Q: The target is a co-chaperone DjlA N-terminal domain-containing protein from Cyanophyceae.

Target sequence: MSSGKSLQTTKYAEYKYNITAPVDFDVAVKYGGALMAIAGADGDLAEKEFQWYVDEQQLLIVDSQEYIETLRKFDWKNANIEELLSGISYDFPMNFRRVMLYQAIKMSRADGTYQEKEKAAVALVLNH

Starting nanobody, numbered sequentially: EVQLVESGGGLVQAGGSLRLSCVASGIISDDTELAWYRQPPGNERDWVATIINDGTFYADSVKGRFTVSRDNAKNTLYLQMNSLEPEDTATYYCWDRDRYIWGQGTLVTVSS

In silico complex, binder last:
Amino acid sequence: MSSGKSLQTTKYAEYKYNITAPVDFDVAVKYGGALMAIAGADGDLAEKEFQWYVDEQQLLIVDSQEYIETLRKFDWKNANIEELLSGISYDFPMNFRRVMLYQAIKMSRADGTYQEKEKAAVALVLNH
Amino acid sequence: EVQLVESGGGLVQAGGSLRLSCVASGIISDDTELAWYRQPPGNERDWVATIINDGTFYADSVKGRFTVSRDNAKNTLYLQMNSLEPEDTATYYCWDRDRYIWGQGTLVTVSS
């Protein structure tokens, strides 16, 4: 049963990512989960990498606390990235894969593992 | 390696104004995403304002009263705070999101 929740988005979200409508909560969880699985593909997702994403969501989403706590509990290590990506709504930004790649790269820079994770993130995003 | 140093905090009466500065030791440019956060006493750090390129964005609680700006030639981020209220009392931090670097903070106290 779907949560039926929507996440209201900010002017920052419109400016940065061209997001102009609320995002379904369950779809957003699939997006964030896939991103964590991509960023953690080498088996390690550092706290600073996750914190980068948290800071981003606090700017993108009005009242982001429940979404962030849901993602903190998400089992990204065992996630099926292909299944998660297939469940993302077409109402998400037109180029959500480019946004996801951008965010994965920024997350890896926050931890200092930029070059290796950048290559892995590009491969994962492009092959899906 | 890049450092951010805030200044301009102090004691001000309600209704007053302050201008905060944040000087970066490295180059900032229009596409550097910079922000102000504040931490009220005993509370968590809250977002205040963000600037990237020509875009400026504000928390609802400060919209219309605070203005974020920058001078790239001086590697400096500014926060103009008008119509200050006691609830604005906090340590104010600047944040370089691209480099993941926080400043040390500057205390603003607004007395009633």

A: All structures and outcomes here come from computed predictions, not measurements.

Q: The first trial is F57D. In the binder's CDR2, Phe57 lies against the target's helical Lys11, Tyr12 and Tyr15. What happens?

A: Predicted affinity falls sharply, and no reliable binding arrangement emerges. In these surroundings, a small charged group probably cannot make up for the lost aromatic packing.

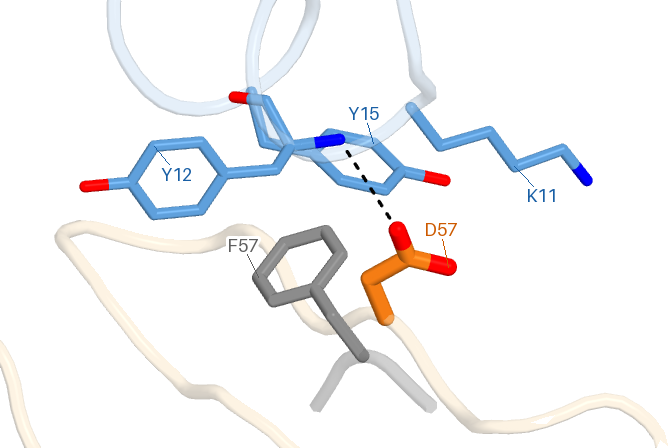
F57D beside target Lys11, Tyr12 and Tyr15, with the old side chain gray, the new one orange and target residues blue. Only one of the repeated predictions is pictured each time, with dashes for its possible hydrogen bonds; the discussion ignores those that don't recur across predictions.

Q: What about Y100L, in CDR3, where the binder's tyrosine touches target Lys48, Trp52 and Ala110?

A: It scores below the starting design, and its placement is uncertain. Leucine's branched, nonpolar shape may suit this spot poorly.

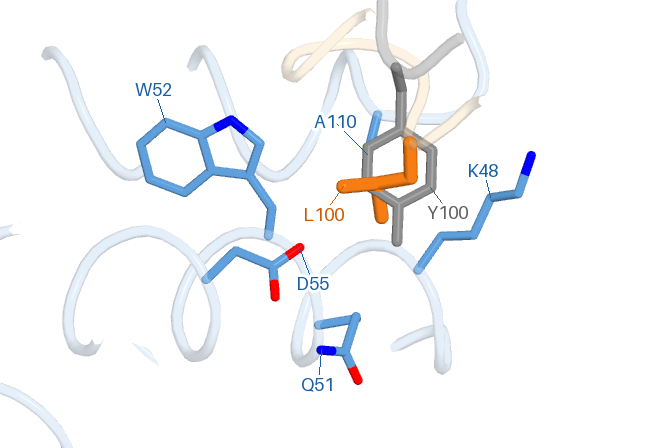
Y100L with target Lys48, Trp52 and Ala110.

Q: Next is T50A+R97L+Y100W. Besides the tyrosine, this changes CDR2's Thr50, which grazes target Tyr12 and Leu59, and CDR3's Arg97, which packs against target Trp52 and Glu56 and forms a salt bridge with the latter, close to the target's like-charged Lys16.

A: The variant is predicted to bind far worse and cannot be placed with confidence. Losing the salt bridge may matter, but the three effects cannot be separated.

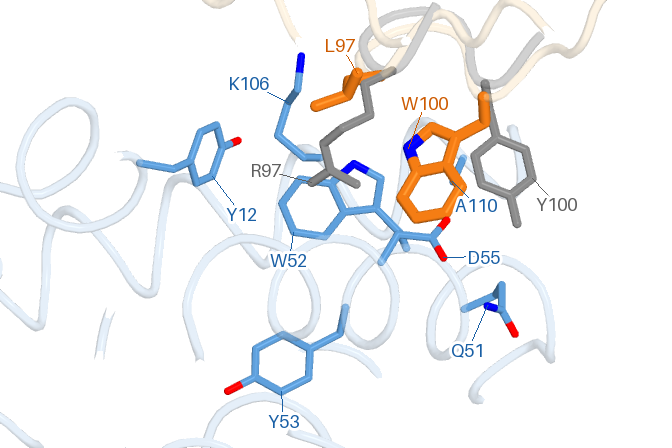
R97L and Y100W overlaid on the earlier pose, near target Tyr12, Trp52 and Ala110.

Q: F57V+D98L+Y100R replaces both of those aromatic binder residues, along with CDR3's Asp98, which forms a salt bridge with target Lys106. How does it fare?

A: It is greatly inferior by the score, with no dependable pose. Two rings and a charge pair go at once, so no single replacement can be blamed.

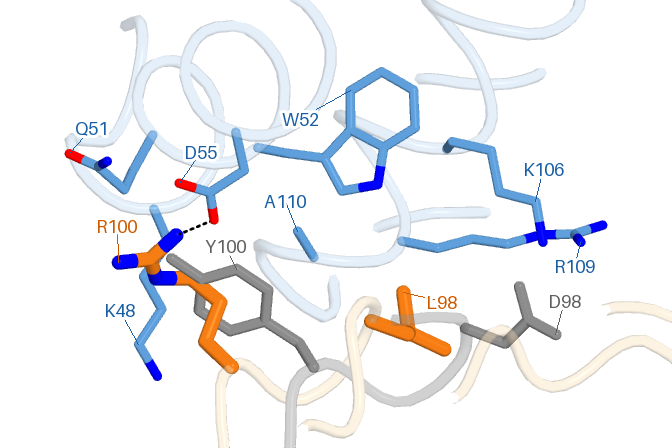
Y100R and D98L with target Trp52, Lys106 and Ala110.

Q: And I52F? The binder's Ile52, in CDR2, rests on target Tyr15 and makes a backbone hydrogen bond with it.

A: Predicted affinity is essentially unchanged, so the starting design stays. Phenylalanine keeps both interactions and also reaches target Lys16. There seems to be room for a larger hydrophobic group, but little reward.

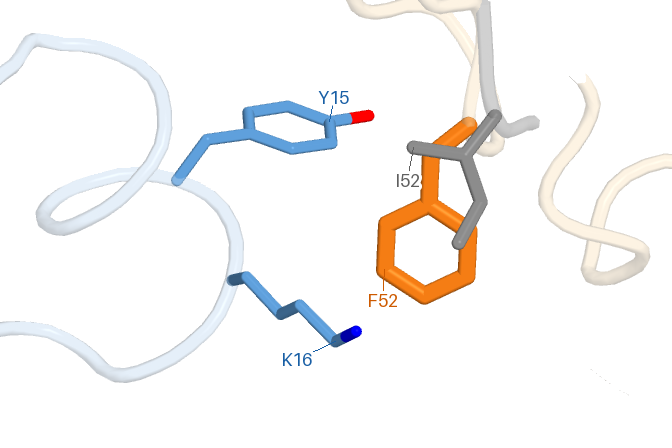
I52F with target Tyr15 and Lys16.

Q: T50S alters the binder threonine that brushes target Tyr12 and Leu59. What follows?

A: It is predicted to bind worse, and its position on the target is unclear. Serine keeps the hydroxyl but lacks the methyl, suggesting that even a little nonpolar bulk is useful here.

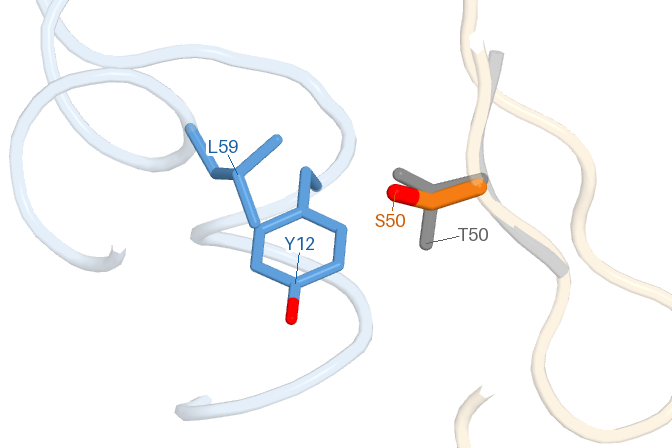
T50S with target Tyr12 and Leu59.

Q: Now E33V, in CDR1. The binder's Glu33 packs against and hydrogen-bonds to target Tyr12, forms a salt bridge with target Lys16, and sits near the target's like-charged Glu56.

A: This scores far below the start and yields no trustworthy complex. Valine can form neither polar interaction, which probably outweighs any relief from repulsion.

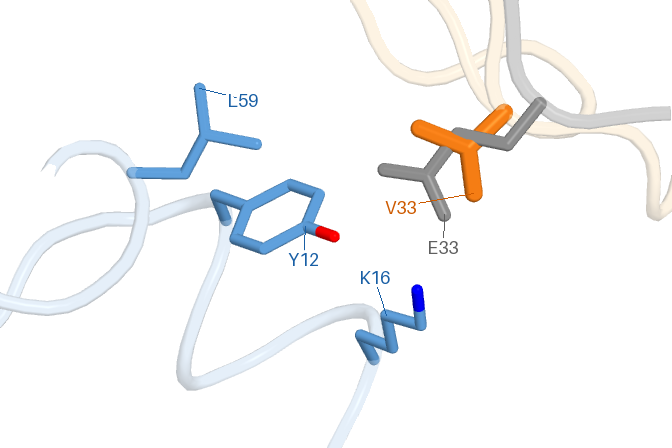
E33V with target Tyr12, Lys16 and Leu59.

Q: E33L+R97M+D98Y changes the binder residues paired with target Lys16, Glu56 and Lys106, respectively. What is the result?

A: Predicted affinity falls steeply, leaving the pose unresolved. None of the new side chains is charged, so losing those salt bridges together is a plausible cause.

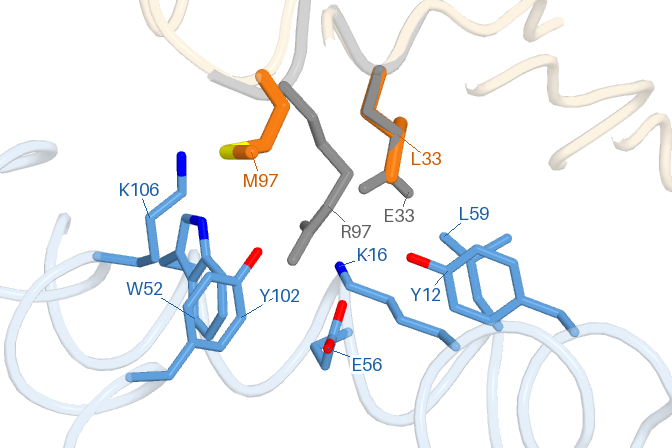
R97M and E33L overlaid on the earlier pose, near target Tyr12, Lys16 and Glu56.

Q: What of T50A+D54G+D98G? The binder's Thr50 lightly touches target Tyr12 and Leu59, its CDR2 Asp54 skims target Tyr15, and its Asp98 pairs with target Lys106.

A: It is predicted to bind much worse, with no convincing placement. All three side chains shrink or vanish, and glycines may loosen the loops, but their shares are unknown.

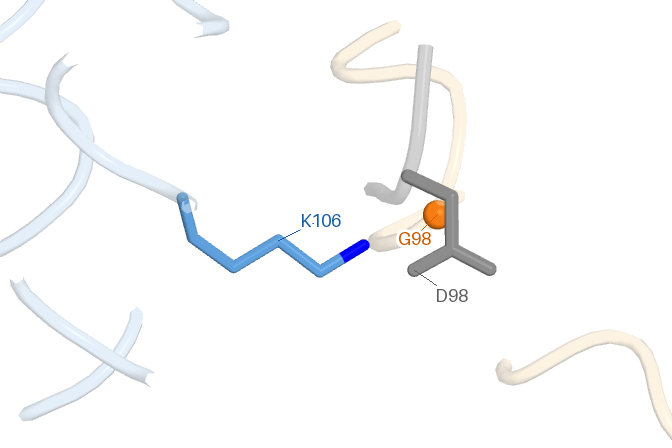
D98G with target Lys106.

Q: R97K changes the binder arginine that lies against target Trp52 and pairs with target Glu56. How does it compare?

A: Predicted affinity rises, making this the best design so far. Lysine keeps the Glu56 salt bridge, hydrogen-bonds to target Tyr12 and Tyr102, and packs against target Leu59 instead of Trp52, though target Lys16 remains close. Its compact charged tip probably fits among these helical side chains better than arginine's broad one.

Contacts shift elsewhere too. In the binder's framework, Tyr37 gains a hydrogen bond to the backbone of target Asp55, while Arg45 gains a salt bridge with that aspartate and a backbone hydrogen bond with target Gln58. Binder Glu33 is no longer close to target Glu56. The binder loses Asp98's salt bridge and Gly55's backbone hydrogen bond with target Tyr15.

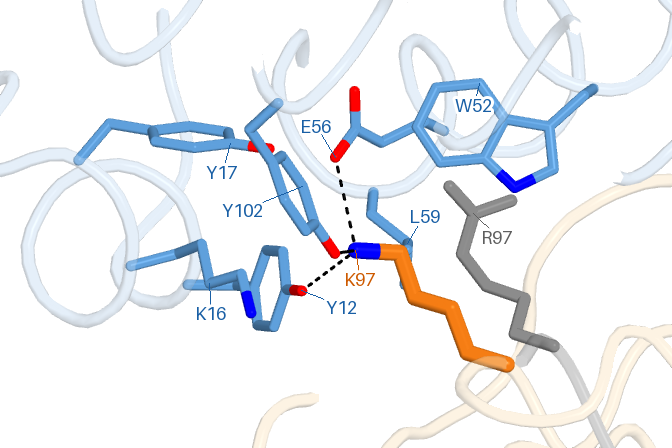
R97K with target Tyr12, Glu56, Leu59 and Tyr102.

Q: With R97K carried forward, F57D comes up again. The binder's Phe57 still covers target Lys11, Tyr12 and Tyr15.

A: It scores far below the best design so far, without a credible pose. With its CDR2 neighbors unchanged, the ring's packing still seems hard to spare.

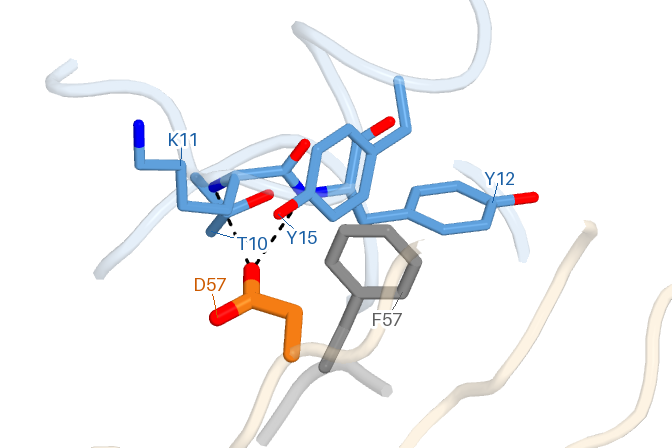
F57D with target Thr10, Lys11, Tyr12 and Tyr15.

Q: What does I52K do, where the binder's isoleucine leans on target Tyr15?

A: The design is predicted to bind far worse, and its docking is uncertain. A positive charge probably suits this hydrophobic contact poorly, especially with target Lys16 nearby.

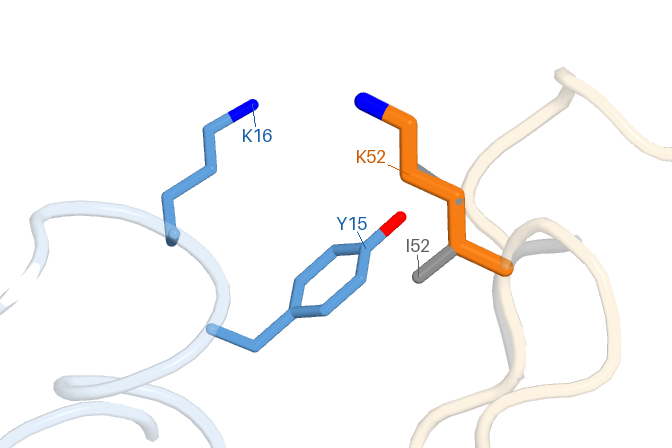
I52K overlaid on the earlier pose, near target Tyr15 and Lys16.

Q: Consider E33D+K97Y+Y100D. Binder Glu33 engages target Tyr12 and Lys16; binder Lys97 engages target Tyr12, Glu56, Leu59 and Tyr102; and binder Tyr100 now touches target Trp52 and Ala110.

A: It is far inferior by the score, and no clear arrangement is found. Shortening the acid and removing the lysine's charge could disrupt the network around target Tyr12, though no replacement is isolated.

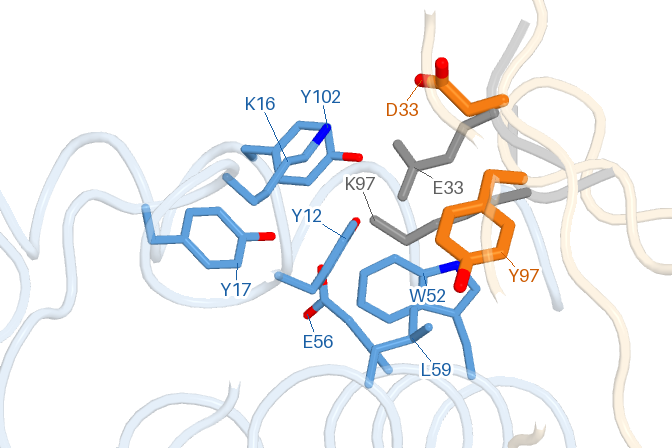
K97Y and E33D overlaid on the earlier pose, near target Tyr12, Lys16, Glu56 and Tyr102.

Q: And E33Y alone, at the binder glutamate bonded to target Tyr12 and Lys16?

A: Predicted affinity falls a long way, and the complex is poorly defined. Tyrosine can hydrogen-bond but is bulky and uncharged. Together with the valine result, this suggests the carboxylate matters.

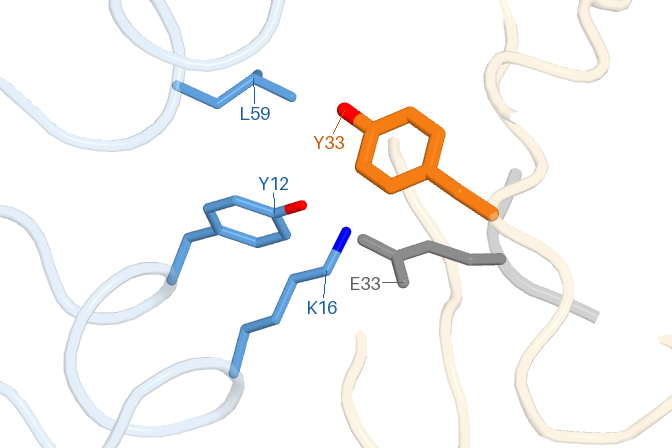
E33Y with target Tyr12, Lys16 and Leu59.

Q: Y100N replaces the binder ring lying against target Trp52 and Ala110. What happens?

A: It scores above the R97K design and becomes the best design so far. Asparagine touches only target Trp52, which binder Trp95 now also contacts. A smaller polar residue may let the loop settle differently, but the contacts do not clearly explain the gain. Leucine was tried before R97K, so the two are not directly comparable.

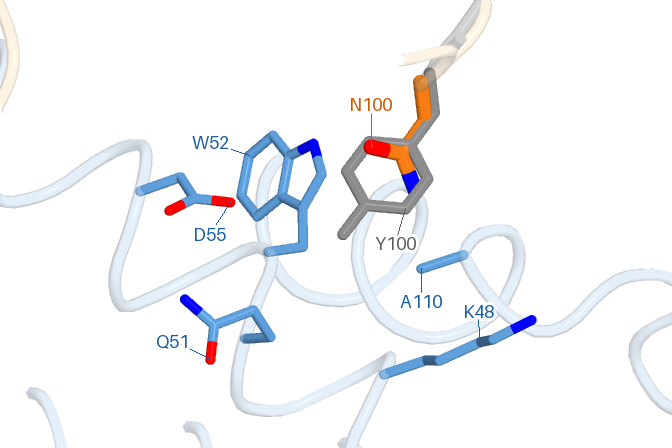
Y100N with target Trp52, Asp55 and Ala110.

Q: On top of R97K+Y100N comes T50I+I52V+F57D, all in CDR2. Binder Thr50 now packs against target Tyr12, Ile52 against target Tyr15, and Phe57 against both and target Lys11.

A: This is predicted to bind better and becomes the best design so far. Binder Ile50 contacts target Tyr12 and Leu59, Val52 retains target Tyr15, and Asp57 rests on target Lys11 while hydrogen-bonding to the backbone of target Lys11 and Tyr12. Binder Glu33 adds packing on target Lys16, and binder Lys97 on target Tyr12. However, binder Trp95 leaves target Trp52, and framework Glu44 approaches the target's like-charged Glu69.

Since F57D alone scored far lower twice, its effect seems to depend on context. Isoleucine may supply enough packing for aspartate to serve as a backbone anchor, but I52V and the earlier Y100N could also contribute.

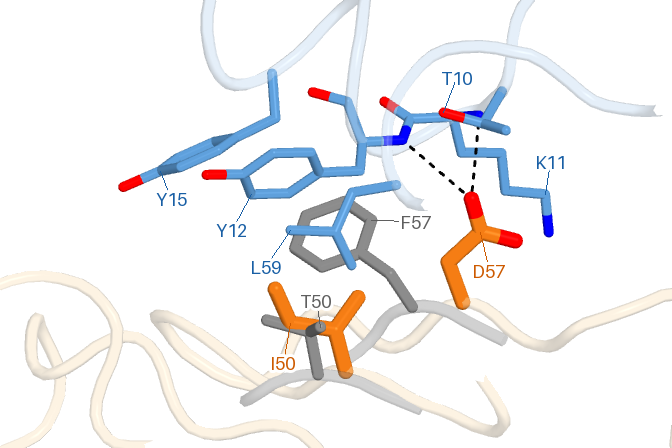
F57D and T50I with target Lys11, Tyr12, Tyr15 and Leu59.

Q: From there, D57P changes the binder aspartate that bonds to the backbone of target Lys11 and Tyr12. How does it do?

A: It scores far below the best design so far, with no settled pose. Proline's side chain cannot accept those hydrogen bonds, and its ring may distort the binder's backbone.

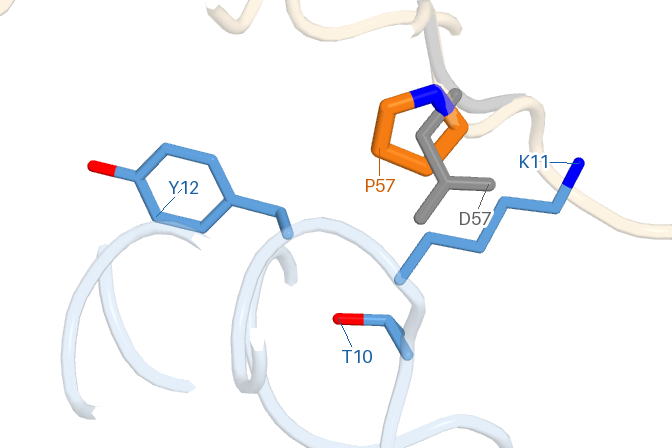
D57P overlaid on the earlier pose, near target Thr10, Lys11 and Tyr12.

Q: Which design is best overall?

A: The one carrying T50I+I52V+F57D+R97K+Y100N. It is predicted to bind far better than the start, with a confidently modelled interface.

Final sequence: EVQLVESGGGLVQAGGSLRLSCVASGIISDDTELAWYRQPPGNERDWVAIIVNDGTDYADSVKGRFTVSRDNAKNTLYLQMNSLEPEDTATYYCWDKDRNIWGQGTLVTVSS

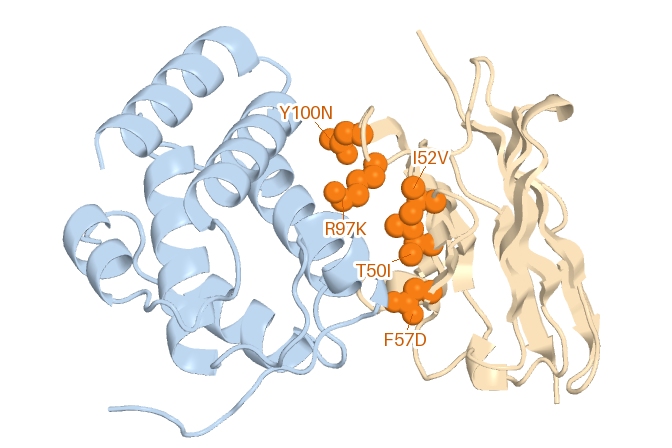
The final complex, with the target pale blue, the binder pale orange and side chains that differ from the start as orange spheres.

Q: What does this target want from a binder?

A: The predictions favor a charged pair around target Tyr12: binder Glu33 facing target Lys16, and binder Lys97 reaching target Glu56 and Tyr102. In CDR2, they favor hydrophobic side chains at binder position 50, against target Tyr12 and Leu59, and at 52, against target Tyr15. Position 57 works as phenylalanine, or as a backbone-binding aspartate in the company of Ile50, Val52 and Asn100. With Lys97 present, asparagine is preferred to tyrosine at 100.

The binder's Tyr37, Arg45, Trp47, Trp95 and Trp102 cover the target's helical patch of Asp55, Gln58 and Leu59, and binder Glu44 pairs with target Arg72, although none was varied. Binder Asp98 ends with a backbone hydrogen bond to target Lys106 and was never changed alone.

The predictions argue against uncharged residues at binder position 33, serine at 50, lysine at 52, and proline or an unaccompanied switch to aspartate at 57. Removing the charge at 97 also looks risky, though it was only tried alongside other replacements.